# A helical minibinder against an AraC family regulator

The starting design is a 63-residue minibinder that rests its first and third helices on a mostly helical surface of an AraC family transcriptional regulator from Alphaproteobacteria.

Target sequence: MRAKETVESGSQPISFIDRLTSAEGFSALFREGMTLVEEAAAYLDGQGREESKALPRAASLAYAAESMRLTTRLMQIASWLLLQRAVNHGEMTRSQAASERHRVKLSQQDLASNPEVFEALPEKLRHLSIHSMRLQARVIHLDQLIHAPAGHSSQRPSPVGQQIARLRDAFSAGV

Starting binder: TLEKYKKFSKANERVQERIERGDDDDVDEFIKGLKDEEELGIFYRLLKIYHRPAKRAKKRRRR

Folding the sequences together gives this model.
Amino acid sequence: MRAKETVESGSQPISFIDRLTSAEGFSALFREGMTLVEEAAAYLDGQGREESKALPRAASLAYAAESMRLTTRLMQIASWLLLQRAVNHGEMTRSQAASERHRVKLSQQDLASNPEVFEALPEKLRHLSIHSMRLQARVIHLDQLIHAPAGHSSQRPSPVGQQIARLRDAFSAGV
Amino acid sequence: TLEKYKKFSKANERVQERIERGDDDDVDEFIKGLKDEEELGIFYRLLKIYHRPAKRAKKRRRR
């Protein structure tokens, strides 16, 4: 293995991961999270209040439940983004970050609405919820890649396992 | 930055404590006192929205 060349040669199937872990990739993810939070807050504090008032009681309860899932999910995303930025800047040790990451609960999922209930929700709430779920999935995936053990669940030849270990080391070595 | 993470994490923790005590007005005043004109301002707005249904749900579900 040539030191720097091996990282690049393995990038085609995992170039998406490299973009997410780079400083530019993380900044883009952070901005996306900020925009989503702002959009959700504006909707729930504005148009969403009007839409909720117009709903029958059963639908209003479903709206409240989904809006709570959305805001809870965004709280988790926001906390992770701020925490990971501090780690990326070398302001937290790996041990400190692990303790704080436990509090963020990225891997925990609330009980989701039935598909039928979800599809009956206002369109803008559904859009925000779907976007937040996609963003959370990307965040969970990135978090797992950063903190996964080298031999975790790998069935592939060592190149993938080596790439994951390199990513983990890169994030840790800054501390 | 670590300072911003700590401020947001601490603010969230303090809001949760106030909700458990049932001090709805105290929560709103606490959040208003946290104003920051940048990133934290957006996240503090999220805190406001986040705790609104939780406060109502807490009162109703505990019955």

From helix 1, binder L2, Y5 and F8 cover target residues between M75 and E100. From helix 3, binder F43, L46 and Y50 lie along a largely nonpolar strip that includes target M34, V37, T71 and M75. Salt bridges join binder E13, E39 and R52 to target R103, R85 and D45, respectively.

All structures and binding effects described here are computed, not measured. Each design applies swaps to the template, the best binder so far, and is judged against it.

## Helix 3 and the nonpolar strip

Design 1 combines E13→Q, L46→M, L47→P and Y50→L. In the template, E13 pairs with target R103, while the other three meet around target M75. The set is predicted to be strongly affinity-reducing, and no reliable pose emerges. A mid-helix proline and the removal of a charge are both plausible causes.

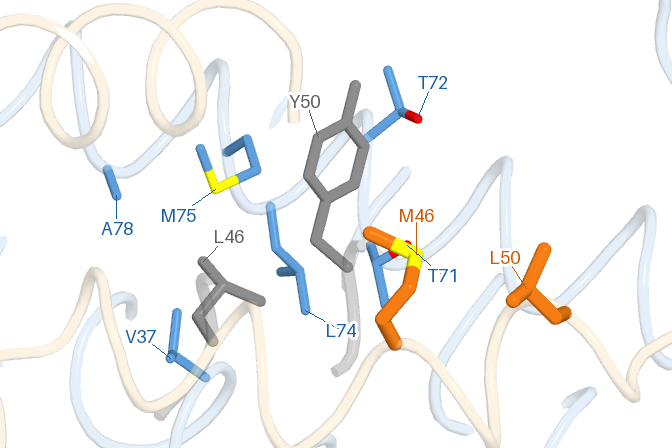
Y50→L and L46→M overlaid on the template's pose near target V37, T71 and M75, with old side chains gray, new ones orange and target residues blue. Dashes in these pictures mark polar contacts in a single prediction; a bond that most other predictions lack is treated as absent in the text.

Design 2 makes F43→L and P53→L. F43 lies against target F30, M34, V37, A78 and L82, whereas P53 has no lasting partner. Predicted affinity increases, and this becomes the template. L43 keeps those neighbors except F30, L53 reaches target S67 and M68, and binder R45 gains a salt bridge to target D45. Replacing proline may both regularize the helix and extend its nonpolar face, though neither swap is tested alone.

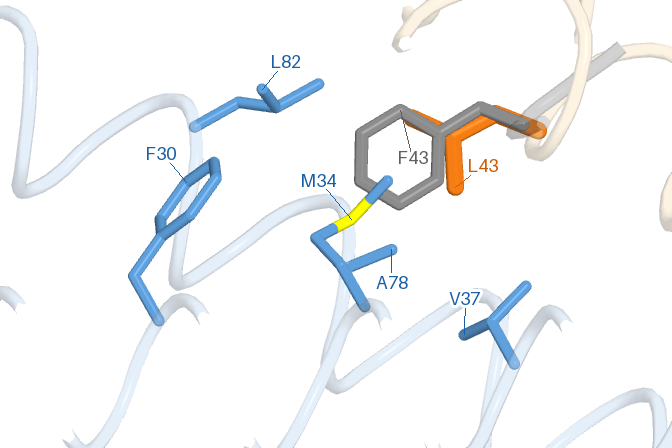
F43→L beside target F30, M34, V37, A78 and L82.

Design 3 revisits both sites with L43→T and L53→G, removing the leucines that cover target V37 and M68. With these applied, binding should weaken sharply. The binder finds no dependable placement, perhaps because both replacements offer less nonpolar surface and favor helices less.

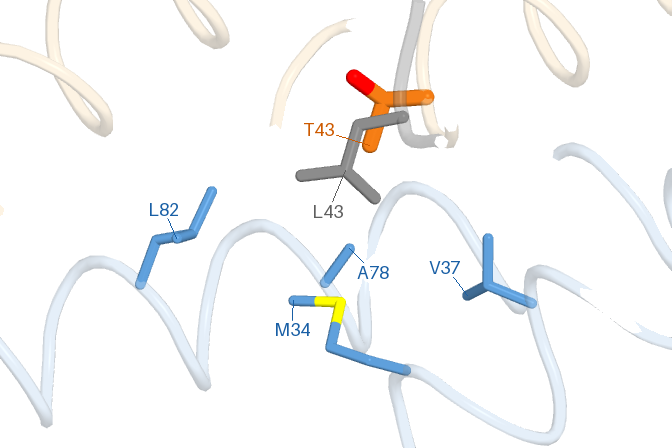
L43→T beside target M34, V37, A78 and L82.

## The N-terminus and the flanks of helix 3

Design 4 carries L2→Y and E39→D. L2 nestles among target A86, E91 and M92, and E39 touches target F30 and pairs with R85. Once these swaps are in, affinity is expected to be lower. Both new residues keep the old partners and binder I42 leaves target M34, so the contacts offer little explanation.

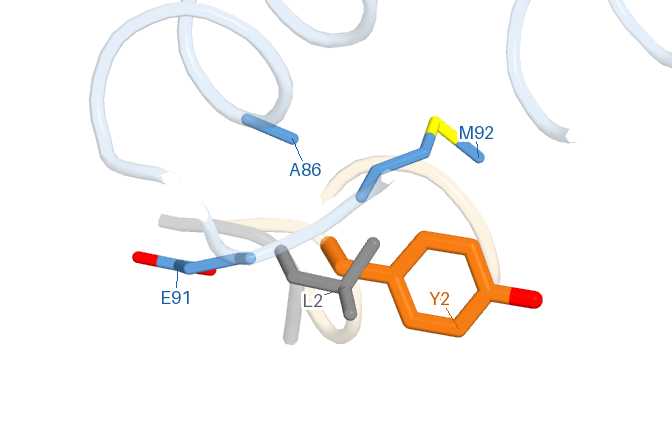
L2→Y among target A86, E91 and M92.

Design 5 brings L43→P, I49→V, Y50→H and R63→Q. L43 sits in the strip, I49 meets target A41, L44 and D45, Y50 meets target M68, T71 and M75, and R63 is free. This binder is modelled to engage about as tightly as the template, which stays. P43 only grazes the target and binder E39 loses its salt bridge, but H50 adds a hydrogen bond to target T71, possibly compensating.

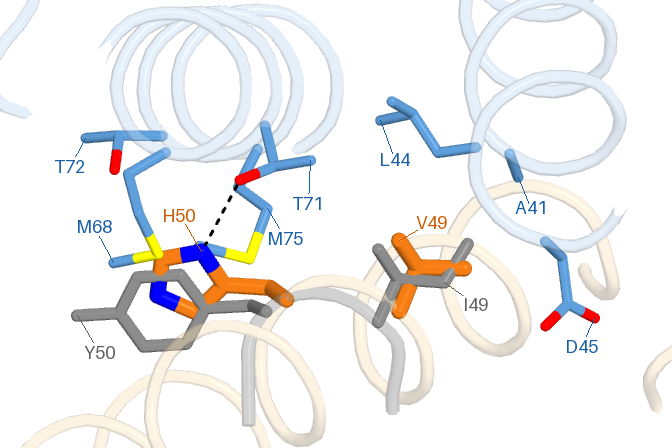
Y50→H and I49→V near target A41, L44, M68 and T71.

Design 6 alters the N-terminal helix and its tip with T1→Y, Y5→H, N12→I and Q16→A. T1 hydrogen-bonds to target E91, Y5 to target E100, and the other two merely brush target M75. The binder is predicted to perform like the template and is not kept. Y1 spreads over target L82, A86 and M92, binder L2 shifts toward target E100, and H5 bonds to target S79, suggesting an even trade of contacts.

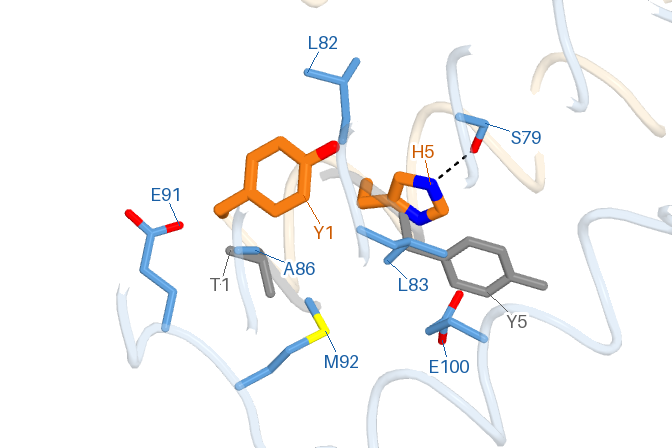
Y5→H and T1→Y near target S79, L82, E91 and E100, with the old binder overlaid on the new pose.

## The charged rim and neighboring side chains

Design 7 reverses charges with E39→R and R45→E, at residues paired with target R85 and D45. The computed effect is strongly affinity-reducing, with no credible pose. Each swap would face a like charge, so repulsion is the likely reason.

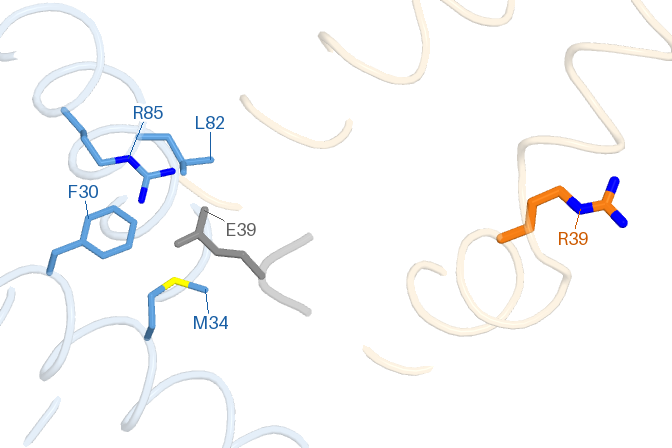
E39→R overlaid on the template's pose near target F30 and R85.

Design 8 contains F8→H, R45→A, R52→K and R60→N. F8 rests on target S79 and L82, R45 and R52 both pair with target D45, and R60 touches target L61. Predicted affinity decreases. H8 gains a hydrogen bond to target S79 and K52 retains its salt bridge, but A45 loses touch with the target. That loss, or a more polar ring at position 8, may be responsible.

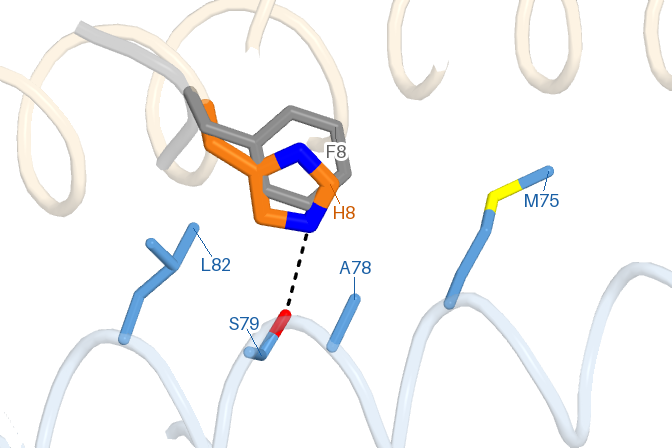
F8→H near target M75, A78, S79 and L82.

Design 9 applies Q16→L, L46→A, Y50→F and R56→Q. Q16 skims target M75, L46 lies among target V37, T71, L74 and M75, Y50 spans target M68 to M75, and R56 is near the like-charged target R49. Binding should weaken. A46 hardly reaches the target, F50 lets go of target M68, and binder R45 loses its salt bridge. The cost may be cumulative.

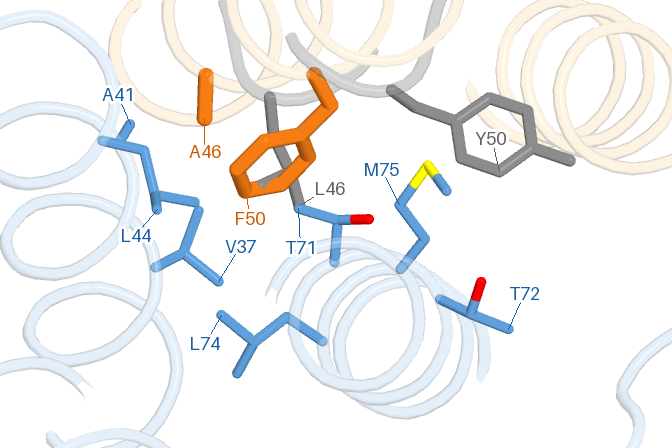
Y50→F and L46→A near target V37, T71, L74 and M75.

Design 10 introduces L2→I, Y5→T, L46→P and R52→Q, at residues touching target M92, E100, L74 and D45, respectively. With these in the sequence, affinity is expected to be much lower. No trustworthy pose remains, plausibly because both helices are disturbed at once.

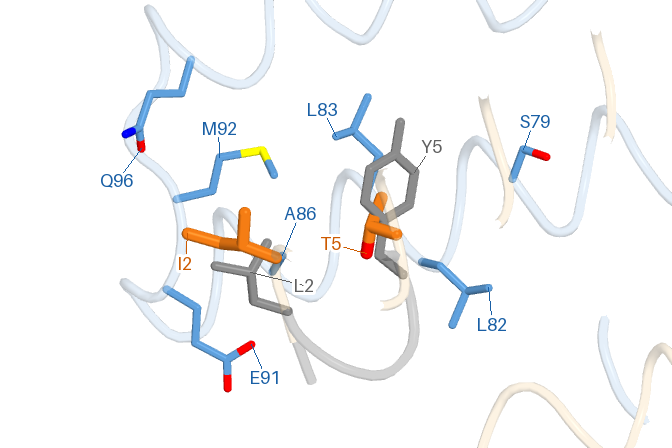
Y5→T and L2→I near target L82, L83, A86 and M92.

## Helix 1 and the target threonines

Design 11 pairs T1→S with K10→A. T1 touches target R85 and bonds to E91, while K10 makes no steady contact. This binder is predicted to engage more tightly and becomes the template. S1 keeps the link to target E91 and adds a hydrogen bond to H89. A10 stays out of the interface but may steady the helix, so the credit is unresolved.

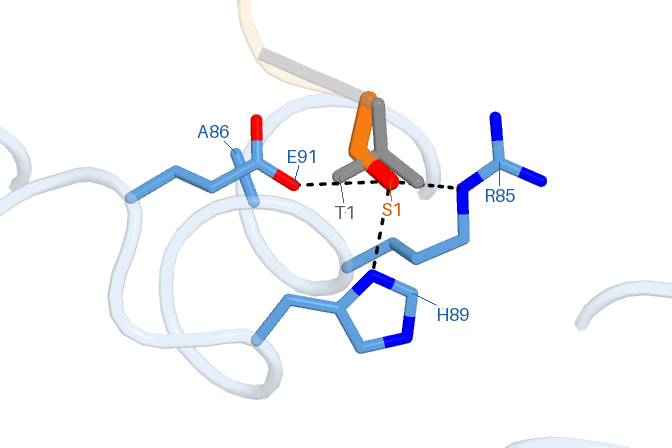
T1→S near target R85, A86, H89 and E91.

Design 12 makes N12→F and Y50→N. N12 grazes target M75 and S79, and Y50 covers target M68, T71 and M75. In the model it performs like the template, which is retained. F12 settles on target M75 and Q76, and N50 hydrogen-bonds to target T71 and T72. These additions may only offset the lost tyrosine ring.

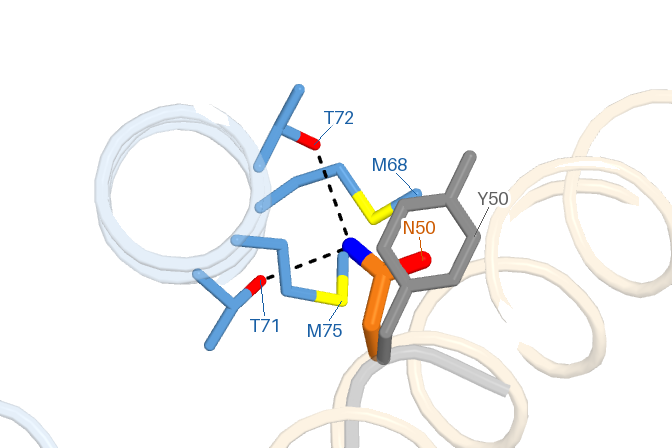
Y50→N beside target M68, T71, T72 and M75.

Design 13 joins Y50→N, again removing the ring from target T71, to S9→M, at a site without a steady partner. The pair is predicted to be affinity-neutral and is not adopted. N50 bonds to the same threonines and M9 reaches target R103, apparently too little to shift the balance.

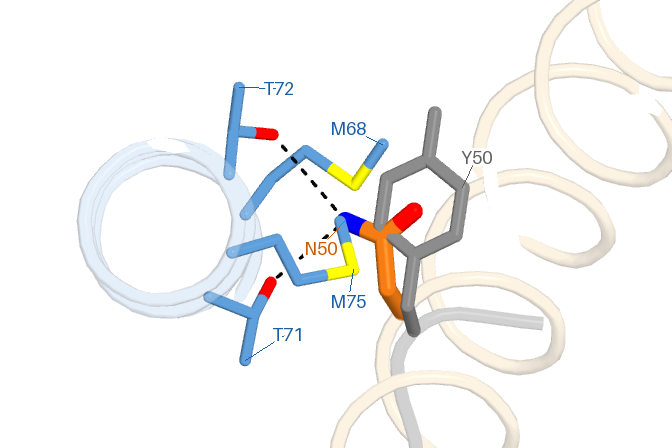
Y50→N with target M68, T71, T72 and M75.

Design 14 combines S9→M, N12→F and Y50→N with I42→V. The first three sites are as before, and I42 lies on target M34, V37 and E38. Predicted affinity increases, and all four swaps enter the template. M9 now touches target V104 as well as R103, F12 and N50 repeat their contacts, and V42 releases target M34. Small gains may add up, or the shorter valine may let helix 3 seat better.

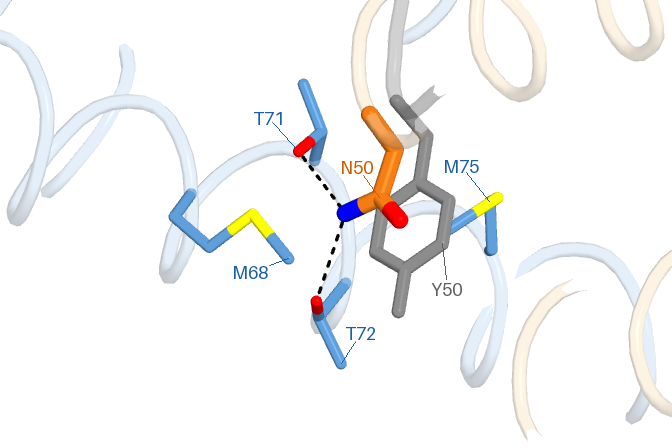
Y50→N next to target M68, T71, T72 and M75.

## Along the face of helix 3

Design 15 carries M9→G, L43→I, I49→T and R52→L, at residues contacting target V104, V37, L44 and D45, respectively. With these applied, binding should weaken greatly. There is no convincing pose. Giving up nonpolar surface and a salt bridge together could account for this.

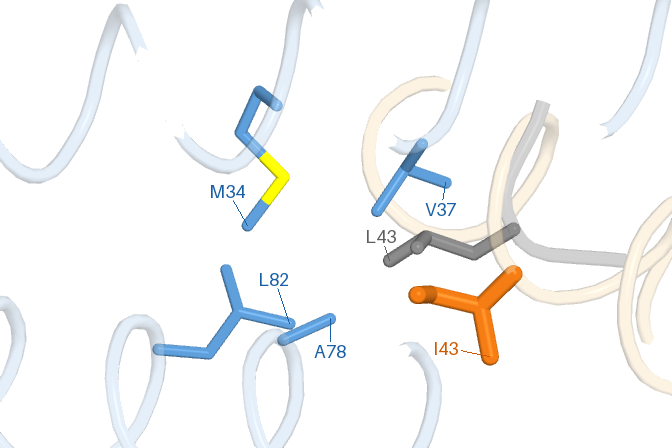
L43→I beside target M34, V37, A78 and L82.

Design 16 makes L40→I and L47→M. L40 only brushes target L82, and L47 rests on target M75. Affinity is expected to be lower. I40 has no lasting contact and M47 still meets target M75, changes too small to explain the result clearly.

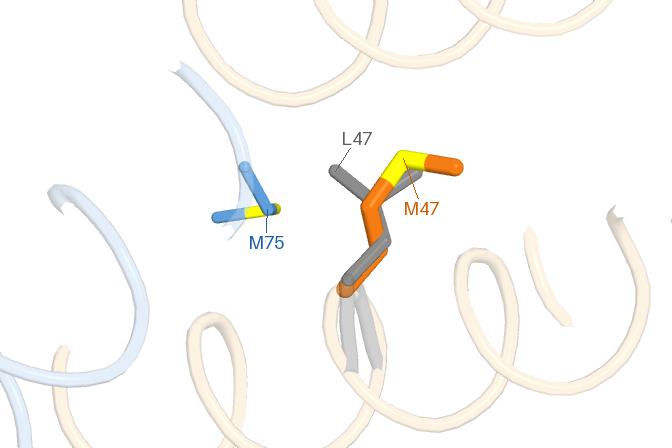
L47→M beside target M75.

Design 17 applies L46→G and I49→V. L46 fills the space among target V37, A41, T71, L74 and M75, and I49 touches target A41, L44 and D45. This binder is modelled to engage about as tightly as the template, which stands. G46 scarcely meets the target and V49 leaves target D45, while binder R52 regains a hydrogen bond to the backbone of target L44. The contacts do not explain this tolerance, but leucine at 46 appears dispensable here.

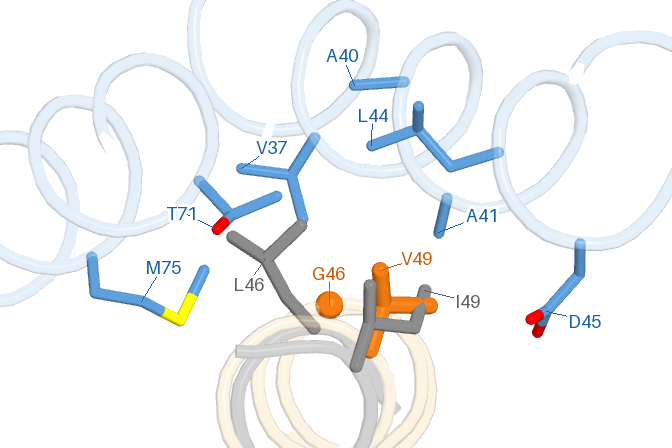
L46→G and I49→V near target V37, A41, L44 and M75.

Design 18 pairs L46→T, in that same space, with L53→K, where leucine covers target S67 and M68. It is predicted to underperform the template by a wide margin, with no reliable pose. Since glycine is tolerated at 46, lost bulk there is an unlikely sole cause. A polar group in the strip or a charge against target M68 is more plausible.

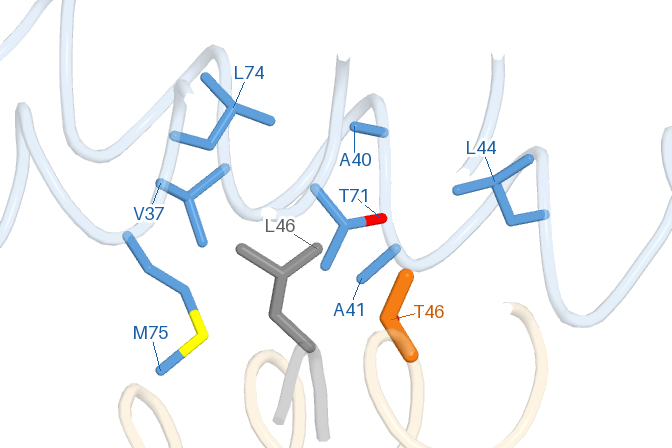
L46→T near target V37, A41, L74 and M75.

Design 19 contains L2→N, R45→W, A54→T and R60→N. L2 sits against target A86, E91 and M92, R45 pairs with target D45, and A54 and R60 touch target M68 and L61. The computed effect is affinity-reducing. N2 nearly disengages and W45 trades the salt bridge for a hydrogen bond and contact with target A42, while T54 and N60 keep their partners. The changes at 2 and 45 are the likelier causes.

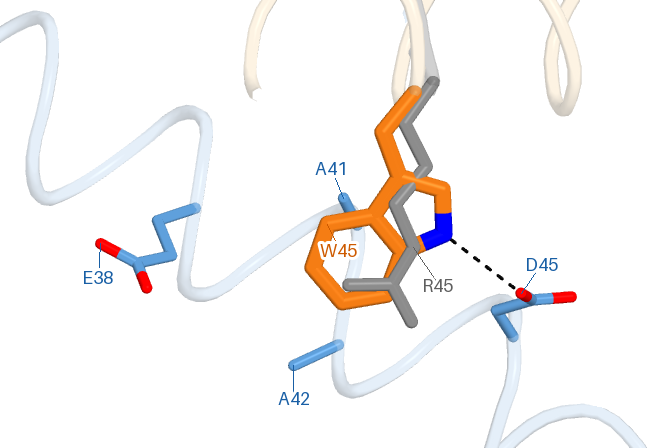
R45→W near target E38, A41, A42 and D45.

## The interface as a whole

The best binder is design 14, which accumulates T1→S, S9→M, K10→A, N12→F, I42→V, F43→L, Y50→N and P53→L. Its interface is confidently modelled, and it is predicted to bind far better than the start.

Final binder: SLEKYKKFMAAFERVQERIERGDDDDVDEFIKGLKDEEELGVLYRLLKINHRLAKRAKKRRRR

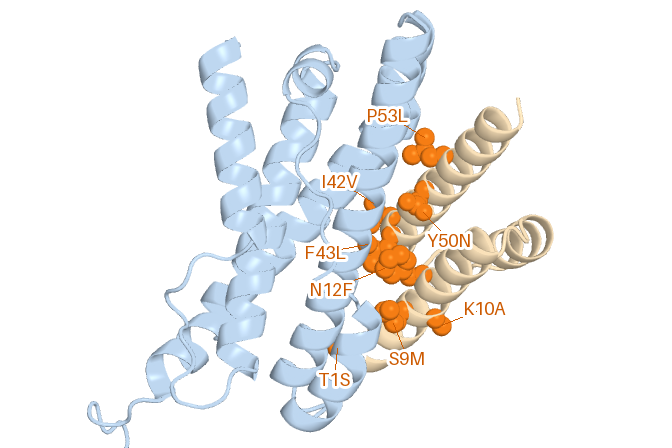
The final complex, with the target pale blue, the binder pale orange and side chains that differ from the start as orange spheres.

The predictions favor nonpolar coverage from both helices. On helix 1, binder L2 fits against target A86 and M92, rings at 5, 8 and 12 cover target L83, L82 and M75, and M9 reaches target V104. On helix 3, they favor leucines at 43, 47 and 53, facing target V37, M75 and M68, with valine at 42 and isoleucine or valine at 49. Position 46 accepts leucine or, unexpectedly, glycine.

The favored polar residues have specific partners: binder S1 with target E91, N50 with target T71 and T72, E13 and E39 with target R103 and R85, and R45 and R52 with target D45. The predictions argue against reversing the charges at 39 and 45, replacing L2 or L53, and placing threonine at 43 or 46 or proline at 46 or 47. Because every design changes several residues, these preferences are inferred from combinations.